Changing a minibinder for a bacterial Hpt domain

A phenylalanine, the only aromatic residue of the site, sits among methionines and arginines on a largely helical surface. The target is an Hpt domain-containing protein from Holdemania filiformis, and the binder is a 70-residue helical minibinder. All structures and outcomes here are computed by a model, and none has been tested experimentally.

Target sequence: MTVEQCYKQLGGDYADIIRRMRTDERVIKFLGMLLRDDSFCQLKTALENEDYETAFRASHTLKGVLLNLSLTSQARVISELTEVLRARQANEQIGPLFDQAEMAYRQLTAVIEDLLGKKEQS

Starting binder: SREIERLMDAIIDALAERADLATERGQGPKVSALFDEVANLRESDPEAVREVLRKAKELLARIEALRAQE

In silico complex, binder last:
């Protein structure tokens, strides 16, 4: 899989990220950083503990990372949850929105992992 | 220019070691902003080129200092 194909599958903006990074190699390194980012894990744990302050901070950070990578479709999914969490209190929409964010995040990591495995092909 | 490209590579390599620097310590937005300036840079404007080089060097130095902290 190429970097362009990765962005197409994720509904990201390849033209924007390559305009900024100039090379696929830099994009690959920056995407690899996302796999080491703990924001999603922090978000999930915070919600399990009903810690809405930490949950807001984690979701806001994750949204920022996705925007920095030009992963705009993924960022929109997280943004909806982030806006509800901004109040820092329980809300009946948090559960369904987190389920959508988790599904999007699992797709995101799976596609990036496939890309990184493919970087060794000639 | 080649110096700008080398600084971009060094910045990304430094962040690859510590993902928390790109996310929790706010360097990711600064990196994105710098790379956007590089993308819009007119090479025919030597003052703009010098300013981008200055910003890139400062950002790399800050990232390296943060990497040295616990």
């Amino acid at each position: 899989m190429t970097v362009e194909q990765c962005y197409k599958q994720l509904g990201g903006d390849y033209a924007d990220i390559i305009r900024r990074m100039r090379t696929d190699e830099r994009v690959i390194k920056f995407l690899g950083m996302l796999l080491r980012d703990d924001s999603f894990c922090q978000l999930k744990t915070a919600l399990e503990n009903e810690d809405y302050e930490t949950a807001f901070r984690a979701s806001h950070t994750l949204k920022g990372v996705l925007l920095n990578l030009s992963l705009t479709s993924q960022a929109r999914v997280i943004s909806e949850l982030t806006e509800v969490l901004r109040a820092r209190q329980a809300n009946e929409q948090i559960g369904p929105l987190f389920d959508q964010a988790e599904m999007a995040y699992r797709q995101l990591t799976a596609v990036i992992e496939d890309l990184l495995g493919k970087k060794e092909q000639s | 220019s080649r110096e700008i490209e080398r600084l971009m590579d060094a910045i990304i390599d430094a962040l690859a070691e510590r993902a928390d620097l790109a996310t929790e310590r706010g360097q990711g937005p600064k990196v994105s902003a710098l790379f956007d300036e590089v993308a819009n840079l007119r090479e025919s404007d030597p003052e703009a080129v010098r300013e981008v080089l200055r910003k890139a060097k400062e950002l790399l130095a800050r990232i390296e200092a943060l990497r040295a902290q616990e």

Every replacement is made in the binder. Each mutant is built on the best design so far, the incumbent, and compared with it.

What happens with leucine in place of Ala19, in the loop between the first two helices?

Prediction: The mutant is predicted to bind worse. Alanine rests against the target's Arg36, whereas with leucine the model finds no reliable placement for the binder, leaving the cause unclear.

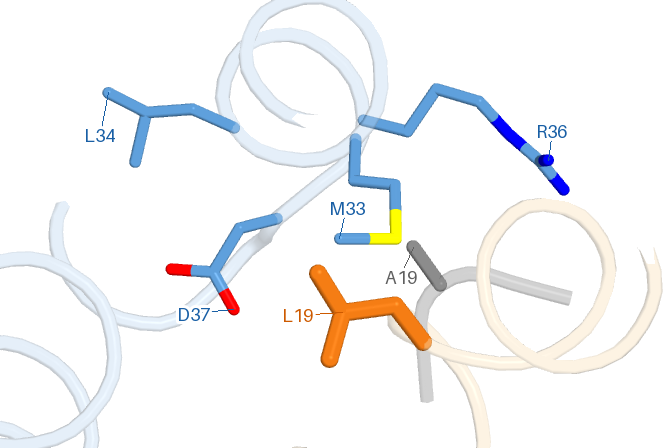
Leucine in place of Ala19 near the target's Met33 and Arg36, with the old side chain gray, the new one orange and target residues blue. Throughout, dashed lines are the polar contacts of just the one model drawn; the description keeps to bonds found in a majority of the models.

How does alanine in place of Ile12, on the first helix, fare?

Prediction: Predicted affinity falls. Isoleucine lies against the target's Arg26 and Lys29, and the mutant has no dependable pose. Both target side chains have long hydrocarbon stems, which alanine is probably too short to cover.

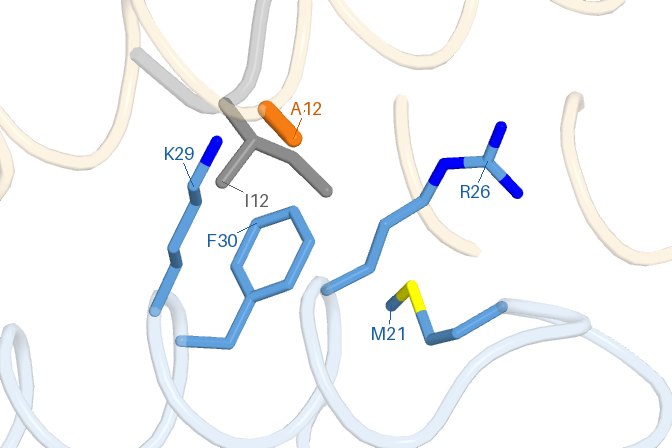
Alanine in place of Ile12, with the target's Arg26, Lys29 and Phe30.

And glutamate in place of Met8, one turn earlier?

Prediction: It is predicted to destabilize the complex severely. Methionine nestles against the target's Met21 and Arg26; with glutamate, the docking becomes uncertain. Even with arginine nearby, this spot seems to suit a nonpolar chain better than a charge.

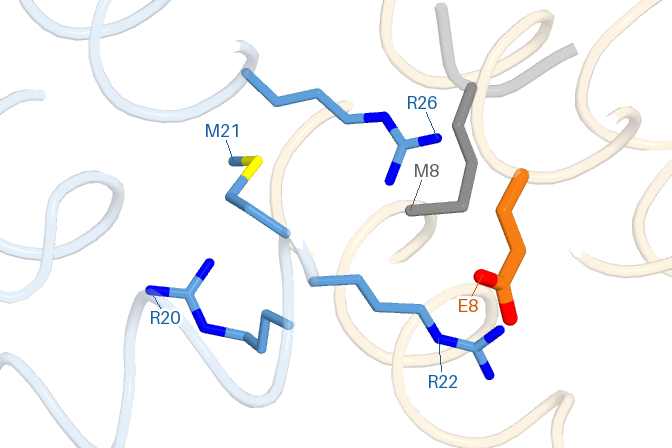
Glutamate in place of Met8, overlaid on the incumbent's pose near the target's Met21 and Arg26.

What does valine in place of Ala16, late in the first helix, do?

Prediction: The mutant comes out far behind in the prediction. Ala16 makes a backbone hydrogen bond with the target's Arg36, and the valine version finds no convincing fit. A branched side chain may obstruct so close an approach.

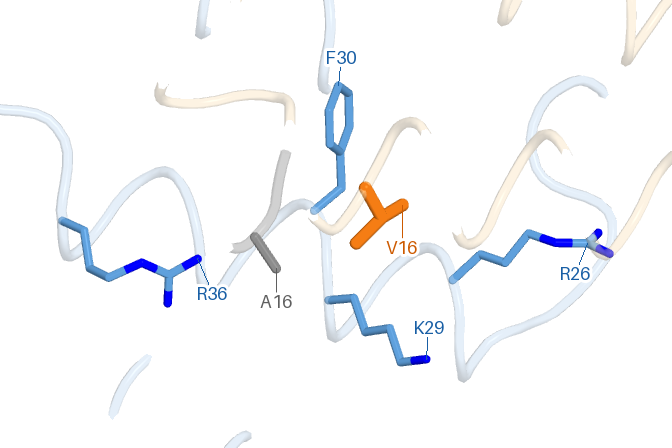
Valine in place of Ala16, overlaid on the incumbent's pose by the target's Lys29, Phe30 and Arg36.

What follows from methionine in place of Gly28, on the second helix?

Prediction: This is predicted to stabilize the complex. Glycine only grazes the target's Asn68, while methionine packs against Phe30, Val65 and Asn68, probably filling vacant nonpolar space. The binder's Glu24 also reaches the target's Met33, and its Arg25 pairs with the target's Asp37. The mutant becomes the incumbent.

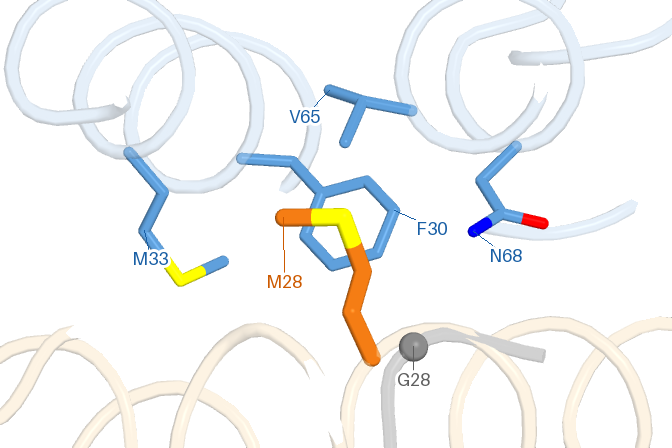
Methionine in place of Gly28, with the target's Phe30, Val65 and Asn68.

How about tryptophan in place of Asp9, on the first helix?

Prediction: Predicted affinity falls sharply. Aspartate forms a salt bridge with the target's Arg26, and with tryptophan no trustworthy pose emerges. The lost charge, the added bulk or both could be responsible.

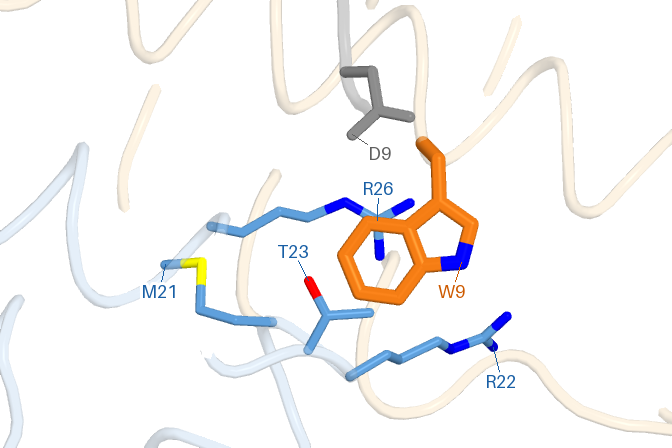
Tryptophan in place of Asp9, overlaid on the incumbent's pose beside the target's Arg22 and Arg26.

What is the effect of isoleucine in place of Met8?

Prediction: It scores below the incumbent. Methionine here touches the target's Met21, Arg22 and Arg26, but isoleucine keeps only Arg26, and new contacts elsewhere do not compensate. Nonpolar character alone seems insufficient, with methionine's reach and flexibility mattering too.

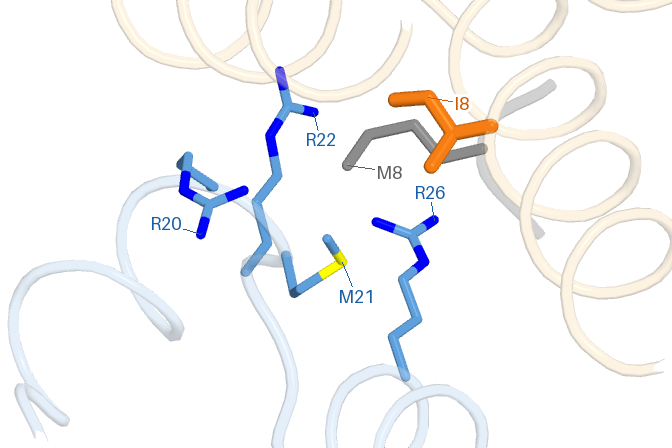
Isoleucine in place of Met8, with the target's Met21, Arg22 and Arg26.

What about glutamine in place of Ala16?

Prediction: The mutant is predicted to bind much worse. Alanine just brushes the target's Met33 and Arg36 in the incumbent, and glutamine leaves the binder without a settled position. Together with valine, this suggests that lightly touching residues can still have little room to grow.

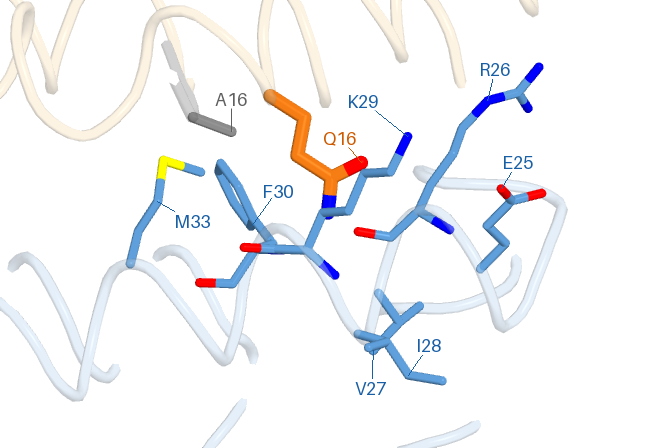
Glutamine in place of Ala16, overlaid on the incumbent's pose near the target's Lys29, Phe30 and Met33.

What comes of tyrosine in place of Leu15, tyrosine in place of Arg18 and proline in place of Arg25, spanning the first helix, loop and second helix?

Prediction: Together they are predicted to destabilize the complex. Tyr15 adds the target's Phe30 to leucine's contact with Met33, while Tyr18 loses arginine's faint touch on the target's Arg36. Pro25 still meets the target's Thr61 but gives up salt bridges to Asp37 and Asp38. That loss is a plausible cause, though no replacement is isolated.

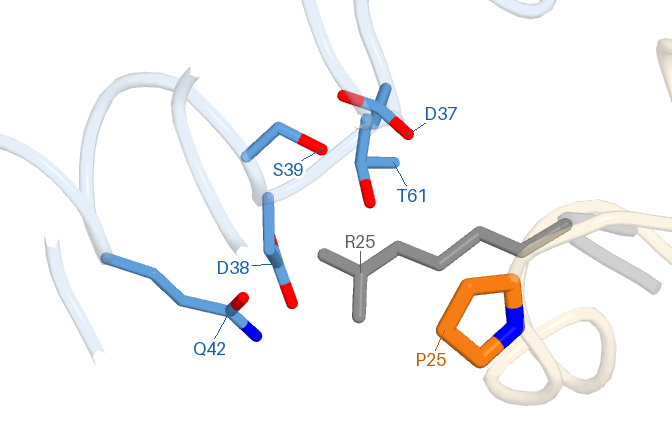
Proline in place of Arg25, with the target's Asp37, Asp38 and Thr61.

Where does glutamate in place of Val38, on the second helix, leave the design?

Prediction: It comes out behind in the prediction. Valine hardly meets the target's Arg22, and glutamate forms a salt bridge with it. However, the binder's Glu5 and Met8 both lose hold of the target's Arg26, so the new pair may cost more than it brings.

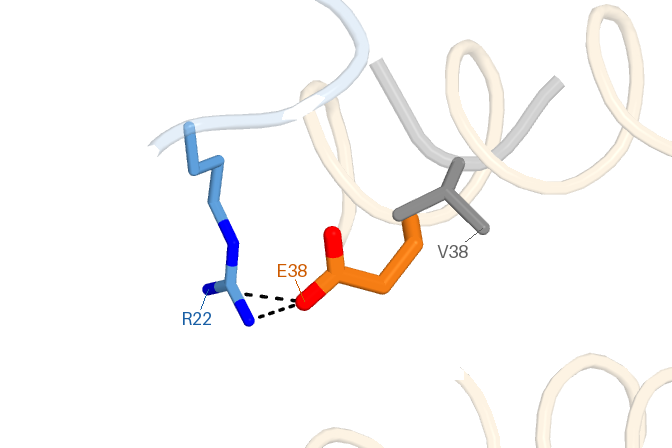
Glutamate in place of Val38, with the target's Arg22.

How does the second helix take tyrosine in place of Glu24, leucine in place of Arg25 and threonine in place of Ser32?

Prediction: The combination scores below the incumbent. Tyr24 and Leu25 keep their predecessors' packing on the target's Met33 and Thr61, respectively, and both reach Val65, but the salt bridges to its Arg36, Asp37 and Asp38 disappear. Thr32 lacks serine's hydrogen bond to the target's Arg20 and only skims Asn68. The extra packing apparently fails to repay these polar losses.

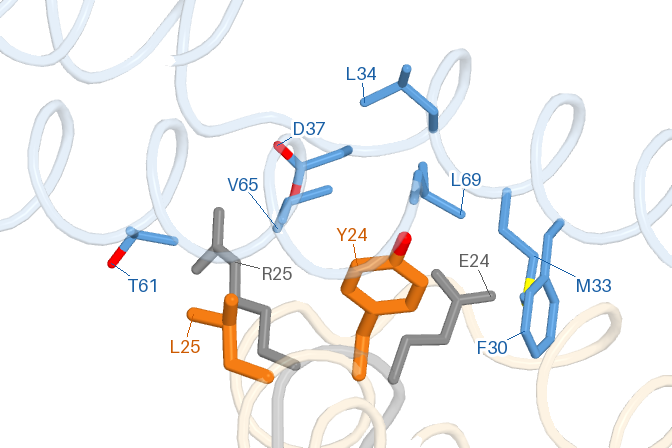
Tyrosine in place of Glu24 and leucine in place of Arg25, with the target's Met33, Asp37, Thr61 and Val65.

What happens with arginine in place of Met8, histidine in place of Ala16 and tyrosine in place of Leu21?

Prediction: Predicted affinity falls steeply. No credible pose remains to compare with Met8's packing around the target's Met21, Ala16's light touch on Met33, or Leu21's packing on Arg36 and Asp38. Binder positions 8 and 16 have already proved sensitive, but the blame cannot be divided.

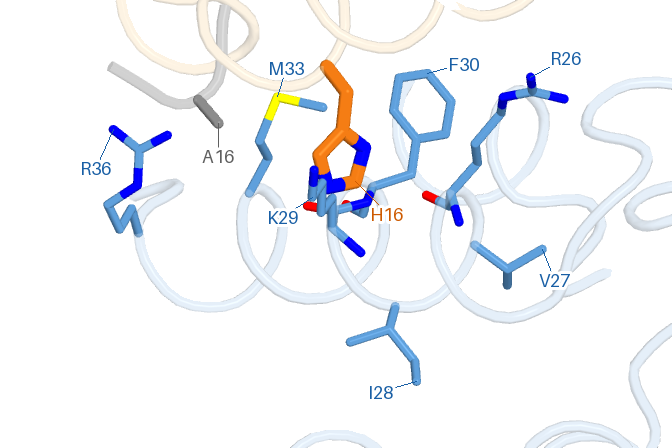
Histidine in place of Ala16, overlaid on the incumbent's pose near the target's Lys29, Met33 and Arg36.

And lysine in place of Leu21 alone, at the start of the second helix?

Prediction: This mutant is predicted to bind better and becomes the incumbent. Leucine lies on the target's Arg36 and Asp38, whereas lysine holds no lasting contact, and the binder's Ile12 gains the target's Phe30. Lysine may suit these charged surroundings, but the contacts do not clearly explain the gain.

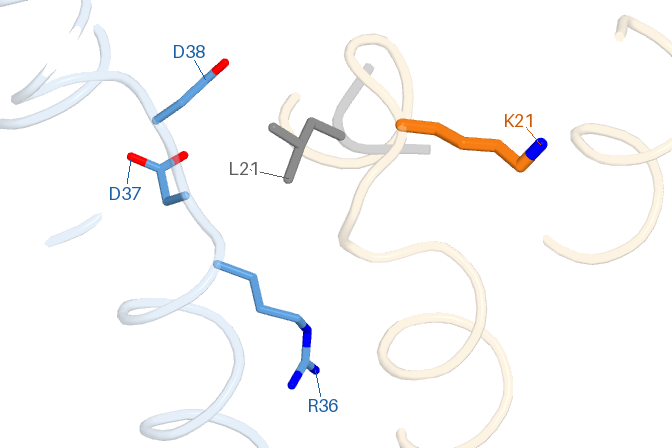
Lysine in place of Leu21, with the target's Arg36, Asp37 and Asp38.

What results from glutamate in place of Asp13, serine in place of Ala16 and glutamate in place of Asn40?

Prediction: The set comes out behind in the prediction. On the second helix, Glu40 turns a marginal contact with the target's Arg19 into a salt bridge. On the first, Ser16 keeps the backbone bond to the target's Arg36 and touches Met33, but Glu13 loses aspartate's bridge to Lys29. The binder's Ile12 also leaves the target's Phe30. These losses may outweigh the gains.

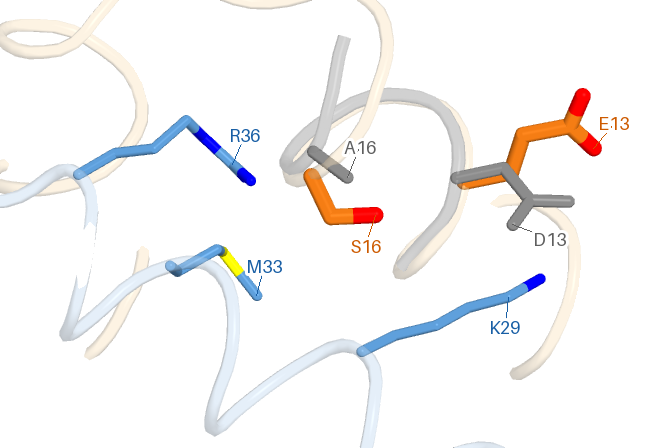
Glutamate in place of Asp13 and serine in place of Ala16, with the target's Lys29, Met33 and Arg36.

How does methionine in place of Ser32, midway along the second helix, compare?

Prediction: It scores about level with the incumbent and is not kept. Both residues touch the target's Asn68, but methionine trades serine's hydrogen bond to Arg20 for packing on Met21 and Phe30. The binder's Met28 meanwhile loses the target's Val65. The exchange seems roughly even.

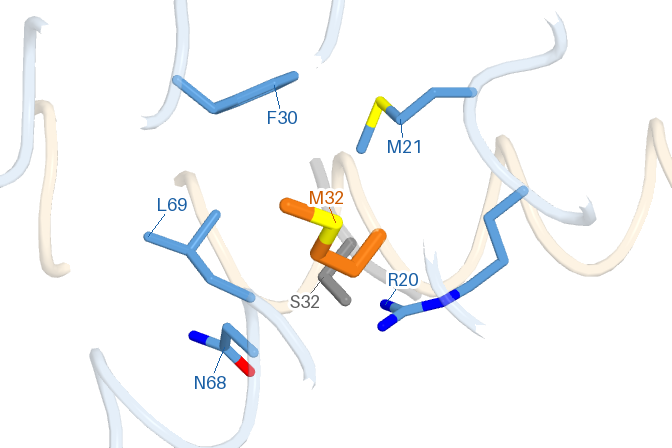
Methionine in place of Ser32, with the target's Arg20, Met21, Phe30 and Asn68.

What about lysine in place of Ala19, serine in place of Pro29 and methionine in place of Ser32 together?

Prediction: Predicted affinity rises, and all three pass into the new incumbent. Lys19 gives up alanine's contact with the target's Arg36, and Met32 packs as it did alone. Ser29 hydrogen-bonds to the target's Asn68, which proline scarcely reached, and the binder's Lys21 now meets the target's Arg36 and Asp38. The new bond may help, but Ser29's share cannot be separated from Lys19's.

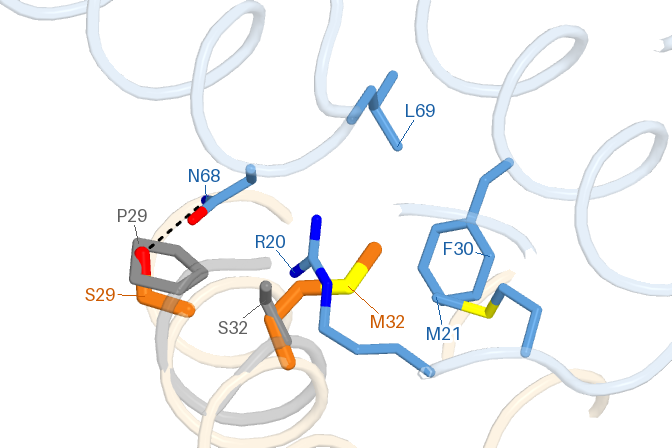
Serine in place of Pro29 and methionine in place of Ser32, with the target's Met21, Phe30 and Asn68.

What does the reversal, serine in place of Met32, do?

Prediction: Predicted affinity hardly moves, so Met32 stays. Serine regains the hydrogen bond to the target's Arg20 and gives up the packing on Met21 and Phe30. This suggests that the preceding gain comes from Lys19, Ser29 or both.

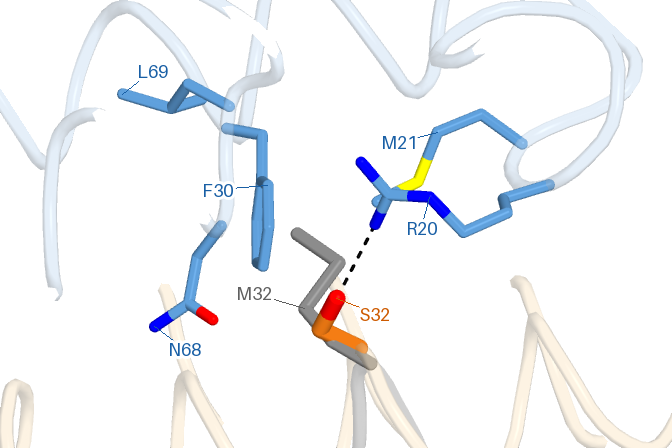
Serine in place of Met32, with the target's Arg20, Met21, Phe30 and Asn68.

How does leucine in place of Glu24, early in the second helix, fare?

Prediction: It scores above the incumbent and takes over. Both side chains lie against the target's Met33, and glutamate has no salt bridge in this background, so leucine is probably the better match for that nonpolar neighbor. The binder's Arg18 also gains a backbone hydrogen bond with the target's Arg36, while its Lys21 drifts off that residue.

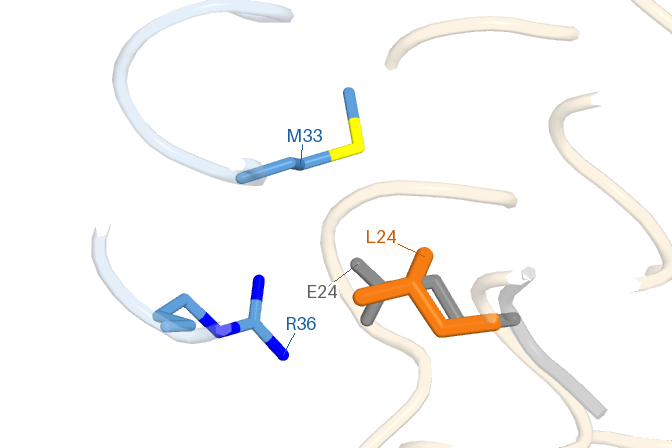
Leucine in place of Glu24, with the target's Met33 and Arg36.

What happens with serine in place of Ala16 on its own?

Prediction: The mutant is predicted to bind about equally well, and alanine stays. Either residue touches the target's Met33 and makes the backbone bond to Arg36. Serine is evidently small enough, so it is an unlikely culprit in its earlier combination.

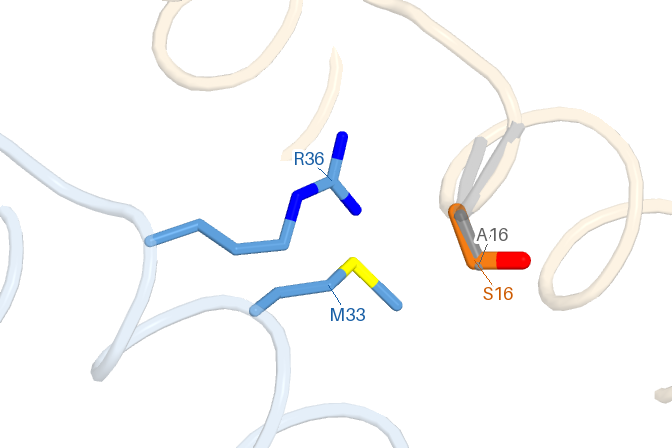
Serine in place of Ala16, with the target's Met33 and Arg36.

The best design overall carries Lys19, Lys21, Leu24, Met28, Ser29 and Met32. It is predicted to bind far better than the start, with a confidently modelled interface.

Final binder: SREIERLMDAIIDALAERKDKATLRGQMSKVMALFDEVANLRESDPEAVREVLRKAKELLARIEALRAQE

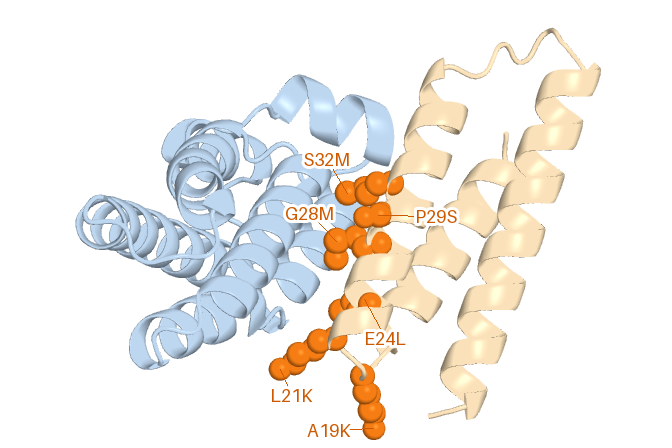
The whole final complex, with the target pale blue, the binder pale orange and side chains that differ from the start as orange spheres.

The predictions favor nonpolar cover over the target's Met21, Phe30 and Met33. In the binder, that means flexible methionines at 8 and 28, isoleucine at 12 and leucine at 24, with Leu15 and Phe35 adding packing that was never tested separately. Position 32 accepts methionine or serine, and position 16 favors something as small as alanine or serine.

Around this core, the predictions favor keeping complementary charges: the binder's Glu5 and Asp9 at the target's Arg26, Asp13 at the target's Lys29, Asp36 at the target's Arg19, and Arg25 at the target's Asp37 and Asp38. Of these binder residues, only Asp9 was replaced alone. Lysine is preferred to leucine at binder position 21, and Lys19 and Ser29 are favored as a pair.

The predictions argue against charge or branching at binder position 8, alanine at 12, larger side chains at 16, tryptophan at 9 and leucine at 19. They also discourage adding a salt bridge, as glutamate at 38 does, when established contacts with the target's Arg26 are lost in exchange.